Mutating a helical minibinder against plastocyanin

The surface that the binder covered on plastocyanin from an unclassified Colwellia was a patch of aromatic and aliphatic side chains, carried on strands and loops and bordered by charged residues. The 92-residue minibinder lay against it mainly with its first and fourth helices. All the structures and outcomes described here were predicted by computation, and none was measured in an experiment.

Target sequence: MVRIFNYKIISVFMILSSFASQASNTNILVVDVDKKPLSNIVVFAEPEIKTAVAESTLSVPYTAIMDQVNRQFSPHILVVNKNTNIDFPNSDRIKHHVYSFSPAKTFEIQLYREKKLDPRLFDKVGEVILGCNIHDWMVGYVYVVDTPWFGKTDGEGNINLALPDGKYTLKIWHPLLQKVDQSFTQKITVSSHTNITIKVKEAIKPRYAAYEDDDELDDY

Starting binder: SEEEEMNEVLRNVFKSELDLRVAVERGEDIEKATRRLIKELIKYLKGKKVPIAKKALKKLKKALKEKDAEKQFRKFSRTLKRTHRRLEKALE

The predicted pose of the binder on its target:
Amino acid sequence: MVRIFNYKIISVFMILSSFASQASNTNILVVDVDKKPLSNIVVFAEPEIKTAVAESTLSVPYTAIMDQVNRQFSPHILVVNKNTNIDFPNSDRIKHHVYSFSPAKTFEIQLYREKKLDPRLFDKVGEVILGCNIHDWMVGYVYVVDTPWFGKTDGEGNINLALPDGKYTLKIWHPLLQKVDQSFTQKITVSSHTNITIKVKEAIKPRYAAYEDDDELDDY
Amino acid sequence: SEEEEMNEVLRNVFKSELDLRVAVERGEDIEKATRRLIKELIKYLKGKKVPIAKKALKKLKKALKEKDAEKQFRKFSRTLKRTHRRLEKALE
Repeated sequence: MVRIFNYKIISVFMILSSFASQASNTNILVVDVDKKPLSNIVVFAEPEIKTAVAESTLSVPYTAIMDQVNRQFSPHILVVNKNTNIDFPNSDRIKHHVYSFSPAKTFEIQLYREKKLDPRLFDKVGEVILGCNIHDWMVGYVYVVDTPWFGKTDGEGNINLALPDGKYTLKIWHPLLQKVDQSFTQKITVSSHTNITIKVKEAIKPRYAAYEDDDELDDY
Repeated sequence: SEEEEMNEVLRNVFKSELDLRVAVERGEDIEKATRRLIKELIKYLKGKKVPIAKKALKKLKKALKEKDAEKQFRKFSRTLKRTHRRLEKALE
């Protein structure tokens, strides 16, 4: 009589294989009112049903990096999941003061006692606007989401999310989106090889470079 | 203490610099944003005892009277930058 123990091992192995095969690429294209692609748009997908399986595949704890390079925050827009620590490297070896007055994260790191920044926990959803004293007018953004499925559109307006099959609410964010588009939501049903186009309702505002000329006050 | 007041003033100068930059980046009405931020910072600086804050207050009152929107923006921006640098040097 053949033993049944081998069937239990085989069944467990097949179940694990089924989980690995259920995620598929969802391509999301973000375009403006003239159908031109929009880069650096934060896109995130909130699942309608949060399950233990979704939670087990969602979180990989990490420390994200918001660096300061060439008088700019790098990246200019950092998107993270809720409860991510963010490190602020200090590569200049001089006084450093990073600050935010945003409701989602209000902080400042004292300039005169620290040559390096400790990581900061970002545990509230929303926009966080960053300033720094190294460069008078330096601005950066952290956007905190409550989902592991997020990214920024590339130079062609595309982002691919590895969404498991299911129902999601898509959302977008960018500091230059008009208020009507800041509240964008779209319910989607994901099944293999899903393609979605998001068209904003109003043109995004360009960054105004003329005011950045005041950044050159290092002459005495 | 004087050092505590200087740090509080510096924090508010940083906030004004950041708010002005965000207004520029987001394409707000720069004339309205500049006037609003000047008035807010004047209101905050009234009654501050540190000399750097008193000097900034005087310059901000002059900037508020400027009728040319571009000149007003430049005067405000310069006042913020100079006040910021003076406070950082004093706190070294």

Each round mutated the reference, meaning the best binder so far, and was judged against it.

Round 1 changed phenylalanine 14 to arginine and glutamate 28 to leucine, and the modelled interaction became much stronger. On the first helix, Phe14 had rested against the target's His97, Tyr99 and Asn133. Arginine, with a long stem and a charged tip, lay against the target's His97, Tyr99 and Phe101 while adding a hydrogen bond to His97 and a salt bridge to Glu108. Binder position 28, in a loop, made no lasting contact before or after, so arginine was the likelier contributor. Both mutations entered the reference.

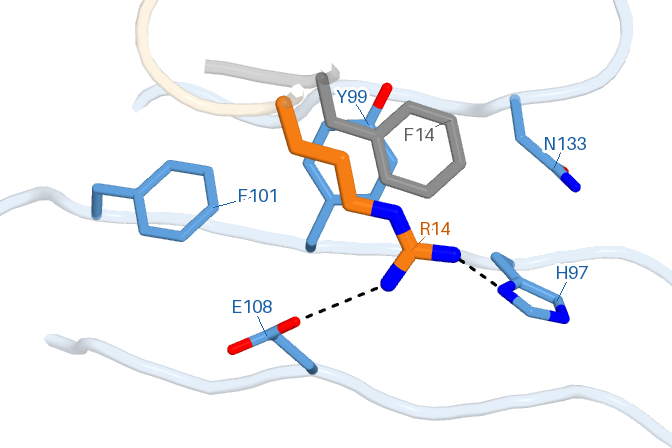
Phenylalanine 14 to arginine beside target His97, Tyr99 and Glu108, with the old side chain gray, the new one orange and target residues blue. Only one of the repeated predictions is pictured each time, with dashes for its possible hydrogen bonds; the description keeps to bonds found in a majority of the models.

In round 2, arginine 11 to lysine and arginine 14 to methionine weakened the modelled interaction. Both new side chains still touched the target's Phe101, but neither formed a salt bridge with its Glu108, as both arginines had. Covering the aromatic rings apparently could not replace the charge pairing.

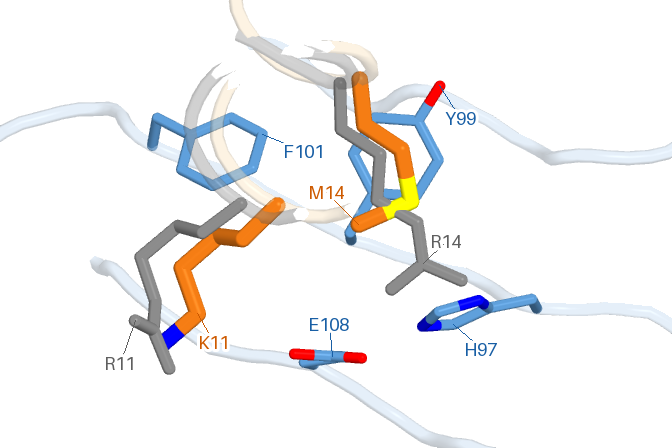
Arginine 11 to lysine and arginine 14 to methionine, near target Phe101 and Glu108.

Round 3 combined leucine 18 to tryptophan with arginine 21 to asparagine, and the predicted interaction was far weaker. Midway along the first helix, Leu18 had fitted against the target's strand residues Tyr99, Ile129, Leu130 and Gly131. Tryptophan left the last two and reached toward Phe101 and Ser102, perhaps being too bulky for the original site. The binder's Asn21 kept arginine's contacts with target Trp137 and Val139, but its hydrogen bond went to the backbone of Trp137 instead of Cys132.

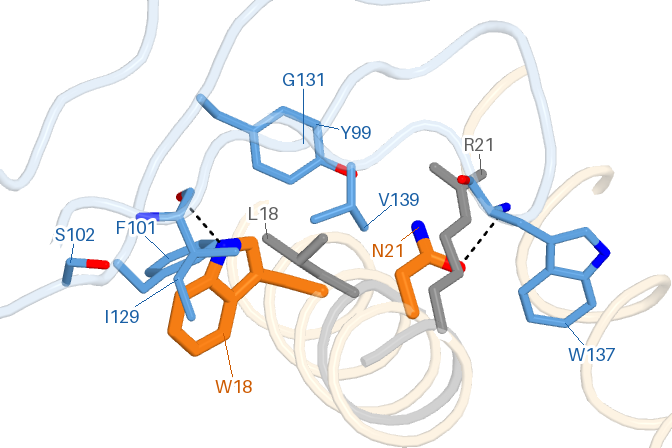
Leucine 18 to tryptophan and arginine 21 to asparagine, among target Tyr99, Ile129, Trp137 and Val139.

Arginine 14 to phenylalanine and glutamate 25 to aspartate, in round 4, left the modelled interaction much weaker. Phenylalanine could not reproduce arginine's polar bonds to target His97 and Glu108. Near the end of the first helix, the shorter Asp25 kept a hydrogen bond to target Tyr141 and a salt bridge to Arg207, but lost the hydrogen bond to the target's His76.

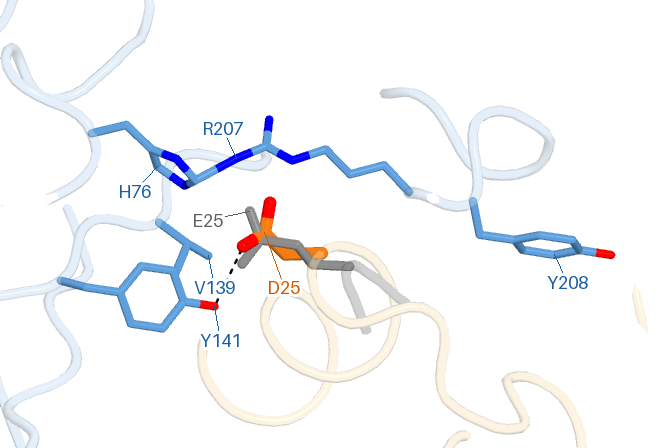
Glutamate 25 to aspartate, with target His76, Tyr141 and Arg207.

Round 5 paired leucine 18 to tryptophan with histidine 84 to leucine. The modelled interaction weakened sharply. Tryptophan again gave up target Leu130 and Gly131, although it hydrogen-bonded to the backbone of Ile129. On the fourth helix, Leu84 lost histidine's contacts with target Tyr99 and Asn133, and the binder's Glu88 also let go of Asn133, suggesting a poorer fit for both helices.

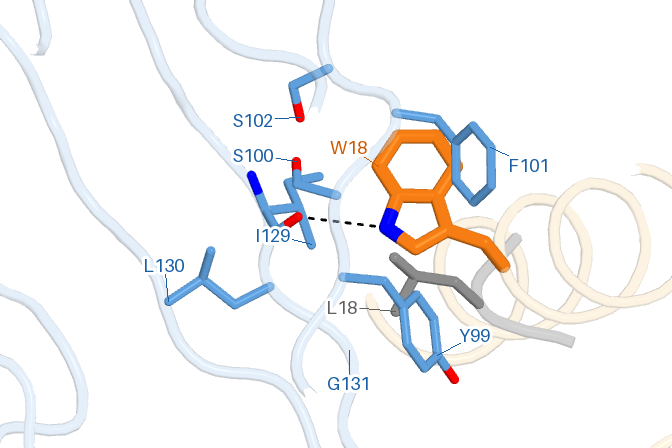
Leucine 18 to tryptophan, with target Tyr99, Ile129, Leu130 and Gly131.

With glutamate 25 to phenylalanine and arginine 82 to valine, round 6 gave a weaker predicted interaction. Phe25 leaned on the target's Trp137 and Val139 but abandoned the polar bonds to its His76, Tyr141 and Arg207. Val82 lost a salt bridge to target Asp218. The new hydrophobic contact seemed not to repay these losses.

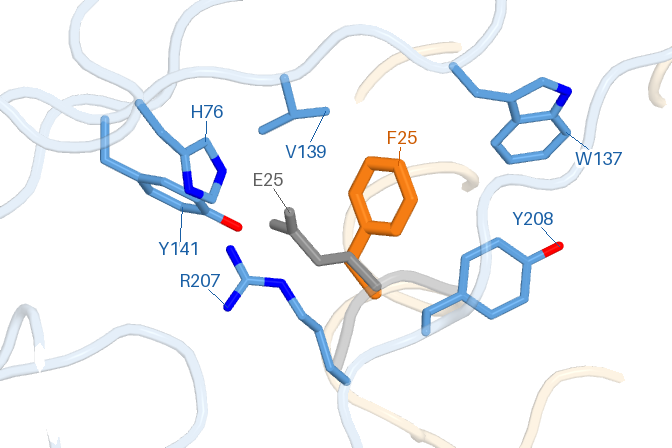
Glutamate 25 to phenylalanine, with target Trp137, Val139, Tyr141 and Arg207.

Round 7 changed arginine 14 to phenylalanine and arginine 74 to lysine, and the modelled interaction got weaker. Lys74 gained a contact with target Tyr211, while Phe14 again lacked the bonds to target His97 and Glu108. Because the binder's Leu28 was still present, this supported the inference that Arg14 had mattered in round 1.

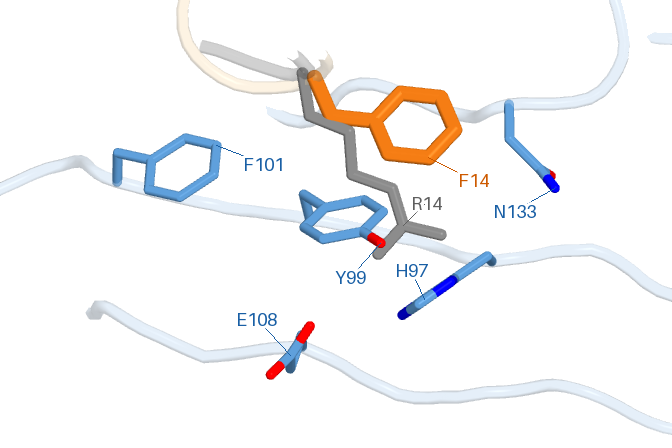
Arginine 14 to phenylalanine, with target His97, Tyr99 and Glu108.

In round 8, lysine 15 to serine and arginine 26 to methionine made the modelled interaction far weaker. Lys15 had lain against target Phe101, and Arg26 had paired with target Glu127 while touching Tyr141, Pro175 and Leu176. The variant could not be placed reliably, so the lost charge pair was only a possible explanation.

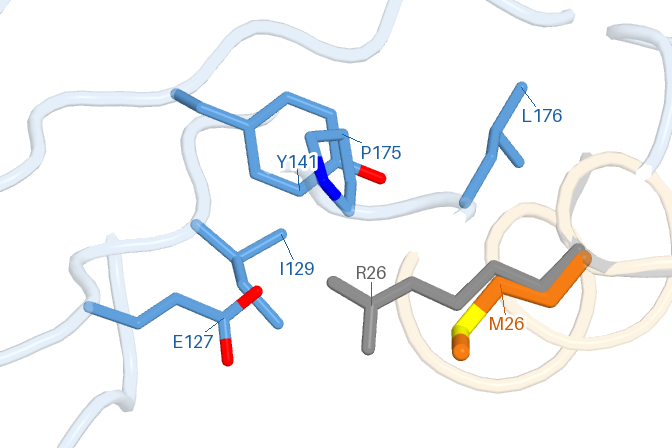
Arginine 26 to methionine, with the variant laid onto the earlier pose near target Glu127 and Pro175.

Round 9 tried arginine 14 to lysine and glutamate 25 to aspartate, and a much weaker predicted interaction followed. The salt bridges to target Glu108 and Arg207 survived, but the hydrogen bond to the target's His97 did not. Preserving charge was apparently insufficient here, perhaps because lysine lacks arginine's flat, broadly hydrogen-bonding tip.

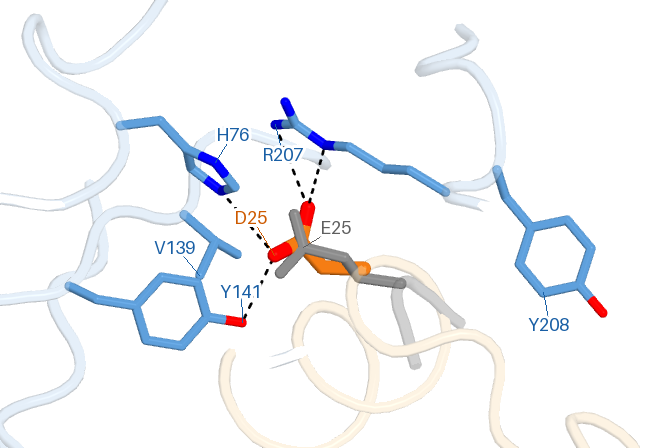
Glutamate 25 to aspartate, beside target His76, Val139, Tyr141 and Arg207.

Leucine 18 to tyrosine and phenylalanine 73 to isoleucine greatly weakened the modelled interaction in round 10. No dependable placement emerged, so the new contacts were unknown. Tyrosine may have crowded leucine's site on the target strands, and isoleucine removed a ring that had rested against target Trp137 and Tyr211.

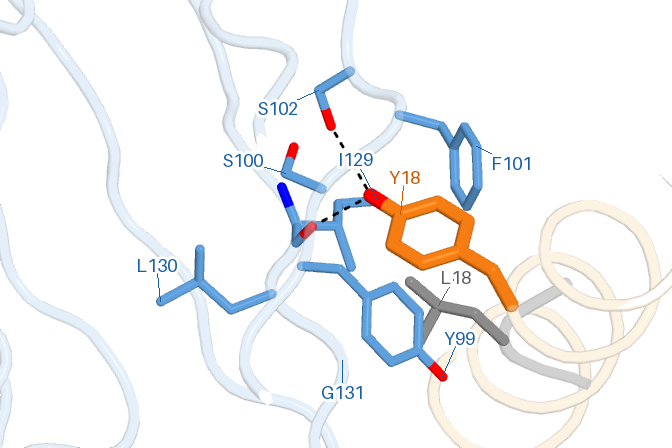
Leucine 18 to tyrosine, with target Tyr99, Ile129 and Gly131.

Round 11 brought lysine 15 to alanine and arginine 78 to valine, and the predicted interaction came out weaker. Ala15 still touched target Phe101. Arg78 had engaged an acidic stretch of the target, forming a salt bridge with Asp213 and a hydrogen bond to the backbone of Asp214, whereas valine met only Leu217. Removing a positive charge there was the more evident cost.

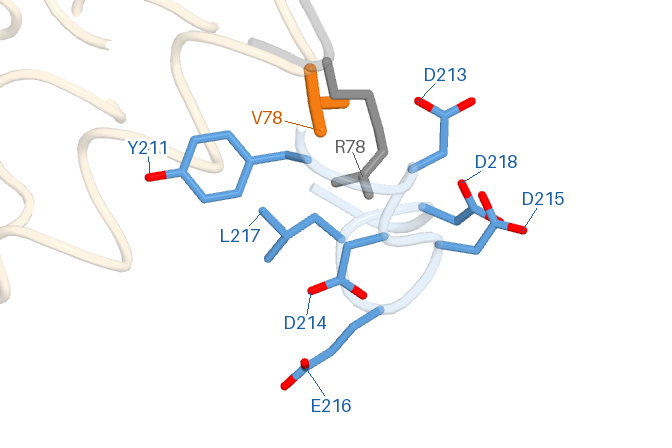
Arginine 78 to valine, with target Asp213, Asp214 and Leu217.

After leucine 18 to alanine and glutamate 25 to leucine in round 12, the modelled interaction was far weaker, and the binder's position was uncertain. Alanine was probably too small to fill the space beside target Tyr99 and Ile129, and leucine had no polar group to offer target Tyr141 or Arg207.

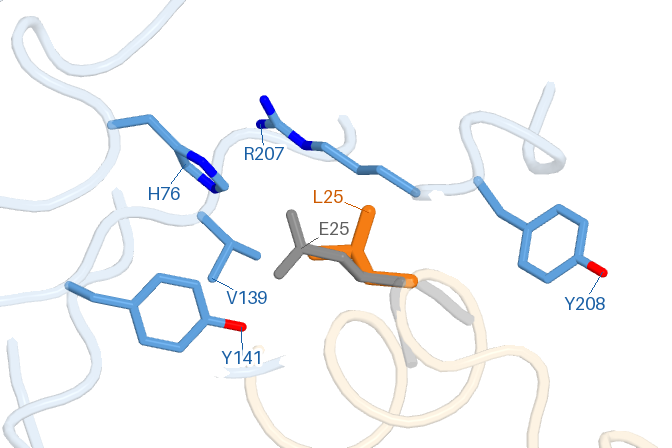
Glutamate 25 to leucine, with the variant laid onto the earlier pose near target Tyr141 and Arg207.

Round 13 changed arginine 11 to proline and arginine 14 to aspartate, which weakened the modelled interaction severely. Pro11 only grazed target Phe101, and both salt bridges to target Glu108 vanished, along with the hydrogen bond to His97. Proline may also have strained the helix, while aspartate offered a negative charge to an acidic partner.

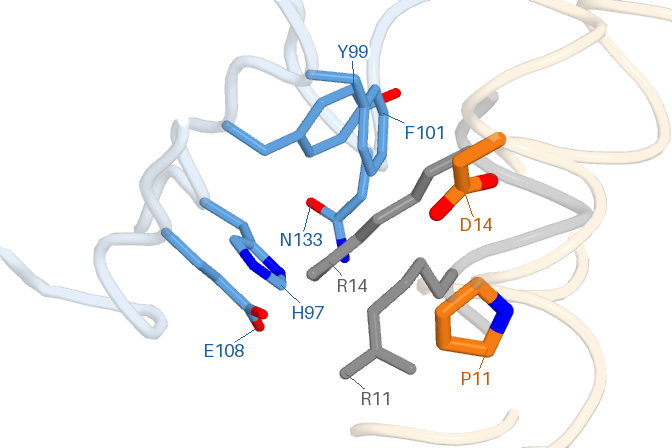
Arginine 11 to proline and arginine 14 to aspartate, near target His97, Phe101 and Glu108.

In round 14, histidine 84 to methionine and glutamate 88 to leucine produced a much weaker predicted interaction. His84 had touched target Tyr99 and Asn133, and Glu88 had hydrogen-bonded to target His97 and Asn133. Neither replacement held a steady contact, suggesting that this end of the fourth helix relied on polar side chains.

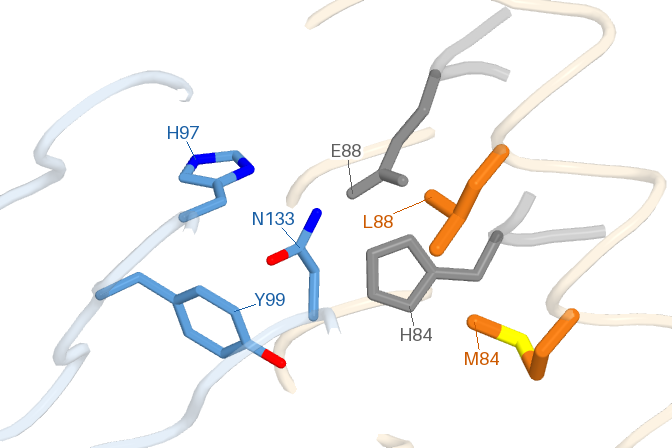
Histidine 84 to methionine and glutamate 88 to leucine, with target His97, Tyr99 and Asn133.

Round 15 joined lysine 15 to tyrosine with lysine 81 to asparagine. The modelled interaction weakened. Tyr15 kept the contact with target Phe101, while Asn81 exchanged a salt bridge to target Asp136 for a hydrogen bond, plausibly a poorer match for that acid.

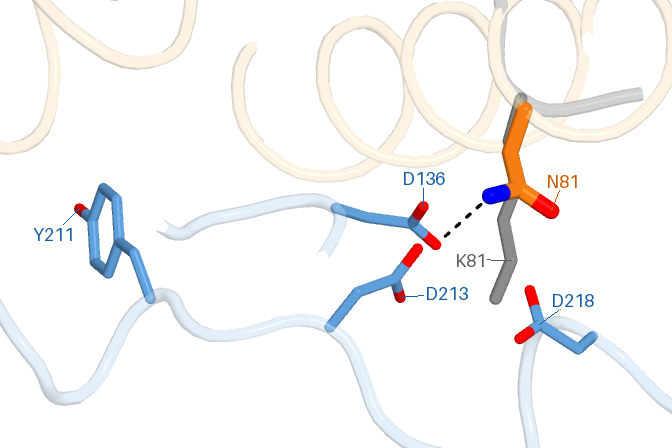
Lysine 81 to asparagine, with target Asp136 and Asp213.

Round 16 changed glutamate 25 to aspartate and serine 77 to arginine, and the modelled interaction grew stronger. Ser77 had only brushed target Tyr211, but arginine reached from the fourth helix to form salt bridges with target Asp136 and Asp213 and lie against Trp137 and Leu217. The binder shifted, and its Asp25 kept the bonds to target Tyr141 and Arg207, losing the target's His76 and meeting Leu176. Aspartate had appeared in two variants predicted to be much weaker, so Arg77 probably drove the gain, though it was never tested alone. Both mutations entered the reference.

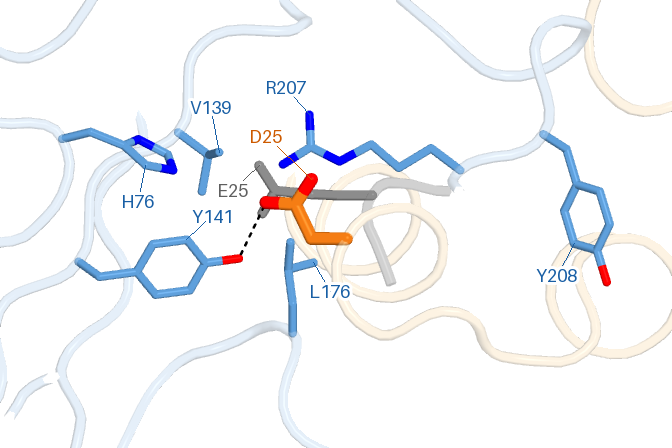
Glutamate 25 to aspartate, with target Tyr141, Leu176 and Arg207.

In round 17, glutamate 70 to aspartate and glutamate 88 to isoleucine made the modelled interaction much weaker than that of the new reference. Asp70 lost the contact with target Tyr211, Ile88 lost the hydrogen bond to target Asn133, and the binder shifted. The fourth helix had seemingly loosened at both ends.

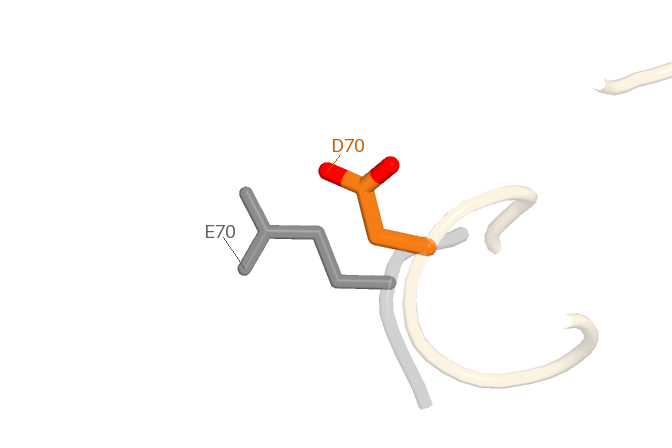
Glutamate 70 to aspartate, with the old binder laid onto the new pose and no target residue close enough to draw.

The best design was therefore that of round 16, carrying Arg14, Asp25, Leu28 and Arg77. Its interface was predicted with confidence, and its modelled interaction was far stronger than the starting binder's.

Final binder: SEEEEMNEVLRNVRKSELDLRVAVDRGLDIEKATRRLIKELIKYLKGKKVPIAKKALKKLKKALKEKDAEKQFRKFRRTLKRTHRRLEKALE

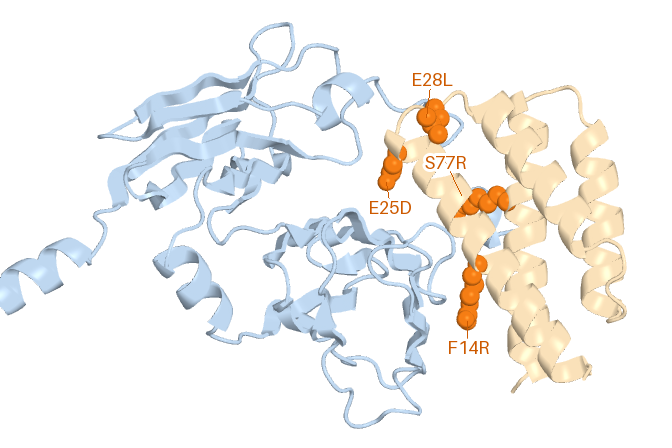
The whole final complex, with the target pale blue, the binder pale orange and side chains that differ from the start as orange spheres.

The predictions favored a hydrophobic center ringed by matched polar groups. On the binder's first helix, that meant leucine at 18 against the target's strands, arginine at 14 for target His97 and Glu108, an acid at 25 for target Tyr141 and Arg207, and arginines at 21 and 26 for target Trp137 and Glu127, respectively. On the fourth helix, it meant phenylalanine at 73 against target Trp137 and Tyr211, positive side chains at 77, 78 and 81 toward the target's aspartates, and histidine at 84 and glutamate at 88 beside target Asn133. Since mutations came in pairs, each preference remained an inference. The changes to avoid, by these predictions, were an aromatic or very small residue at 18, replacing Arg14, and trading salt bridges or hydrogen bonds at the rim for hydrophobic side chains.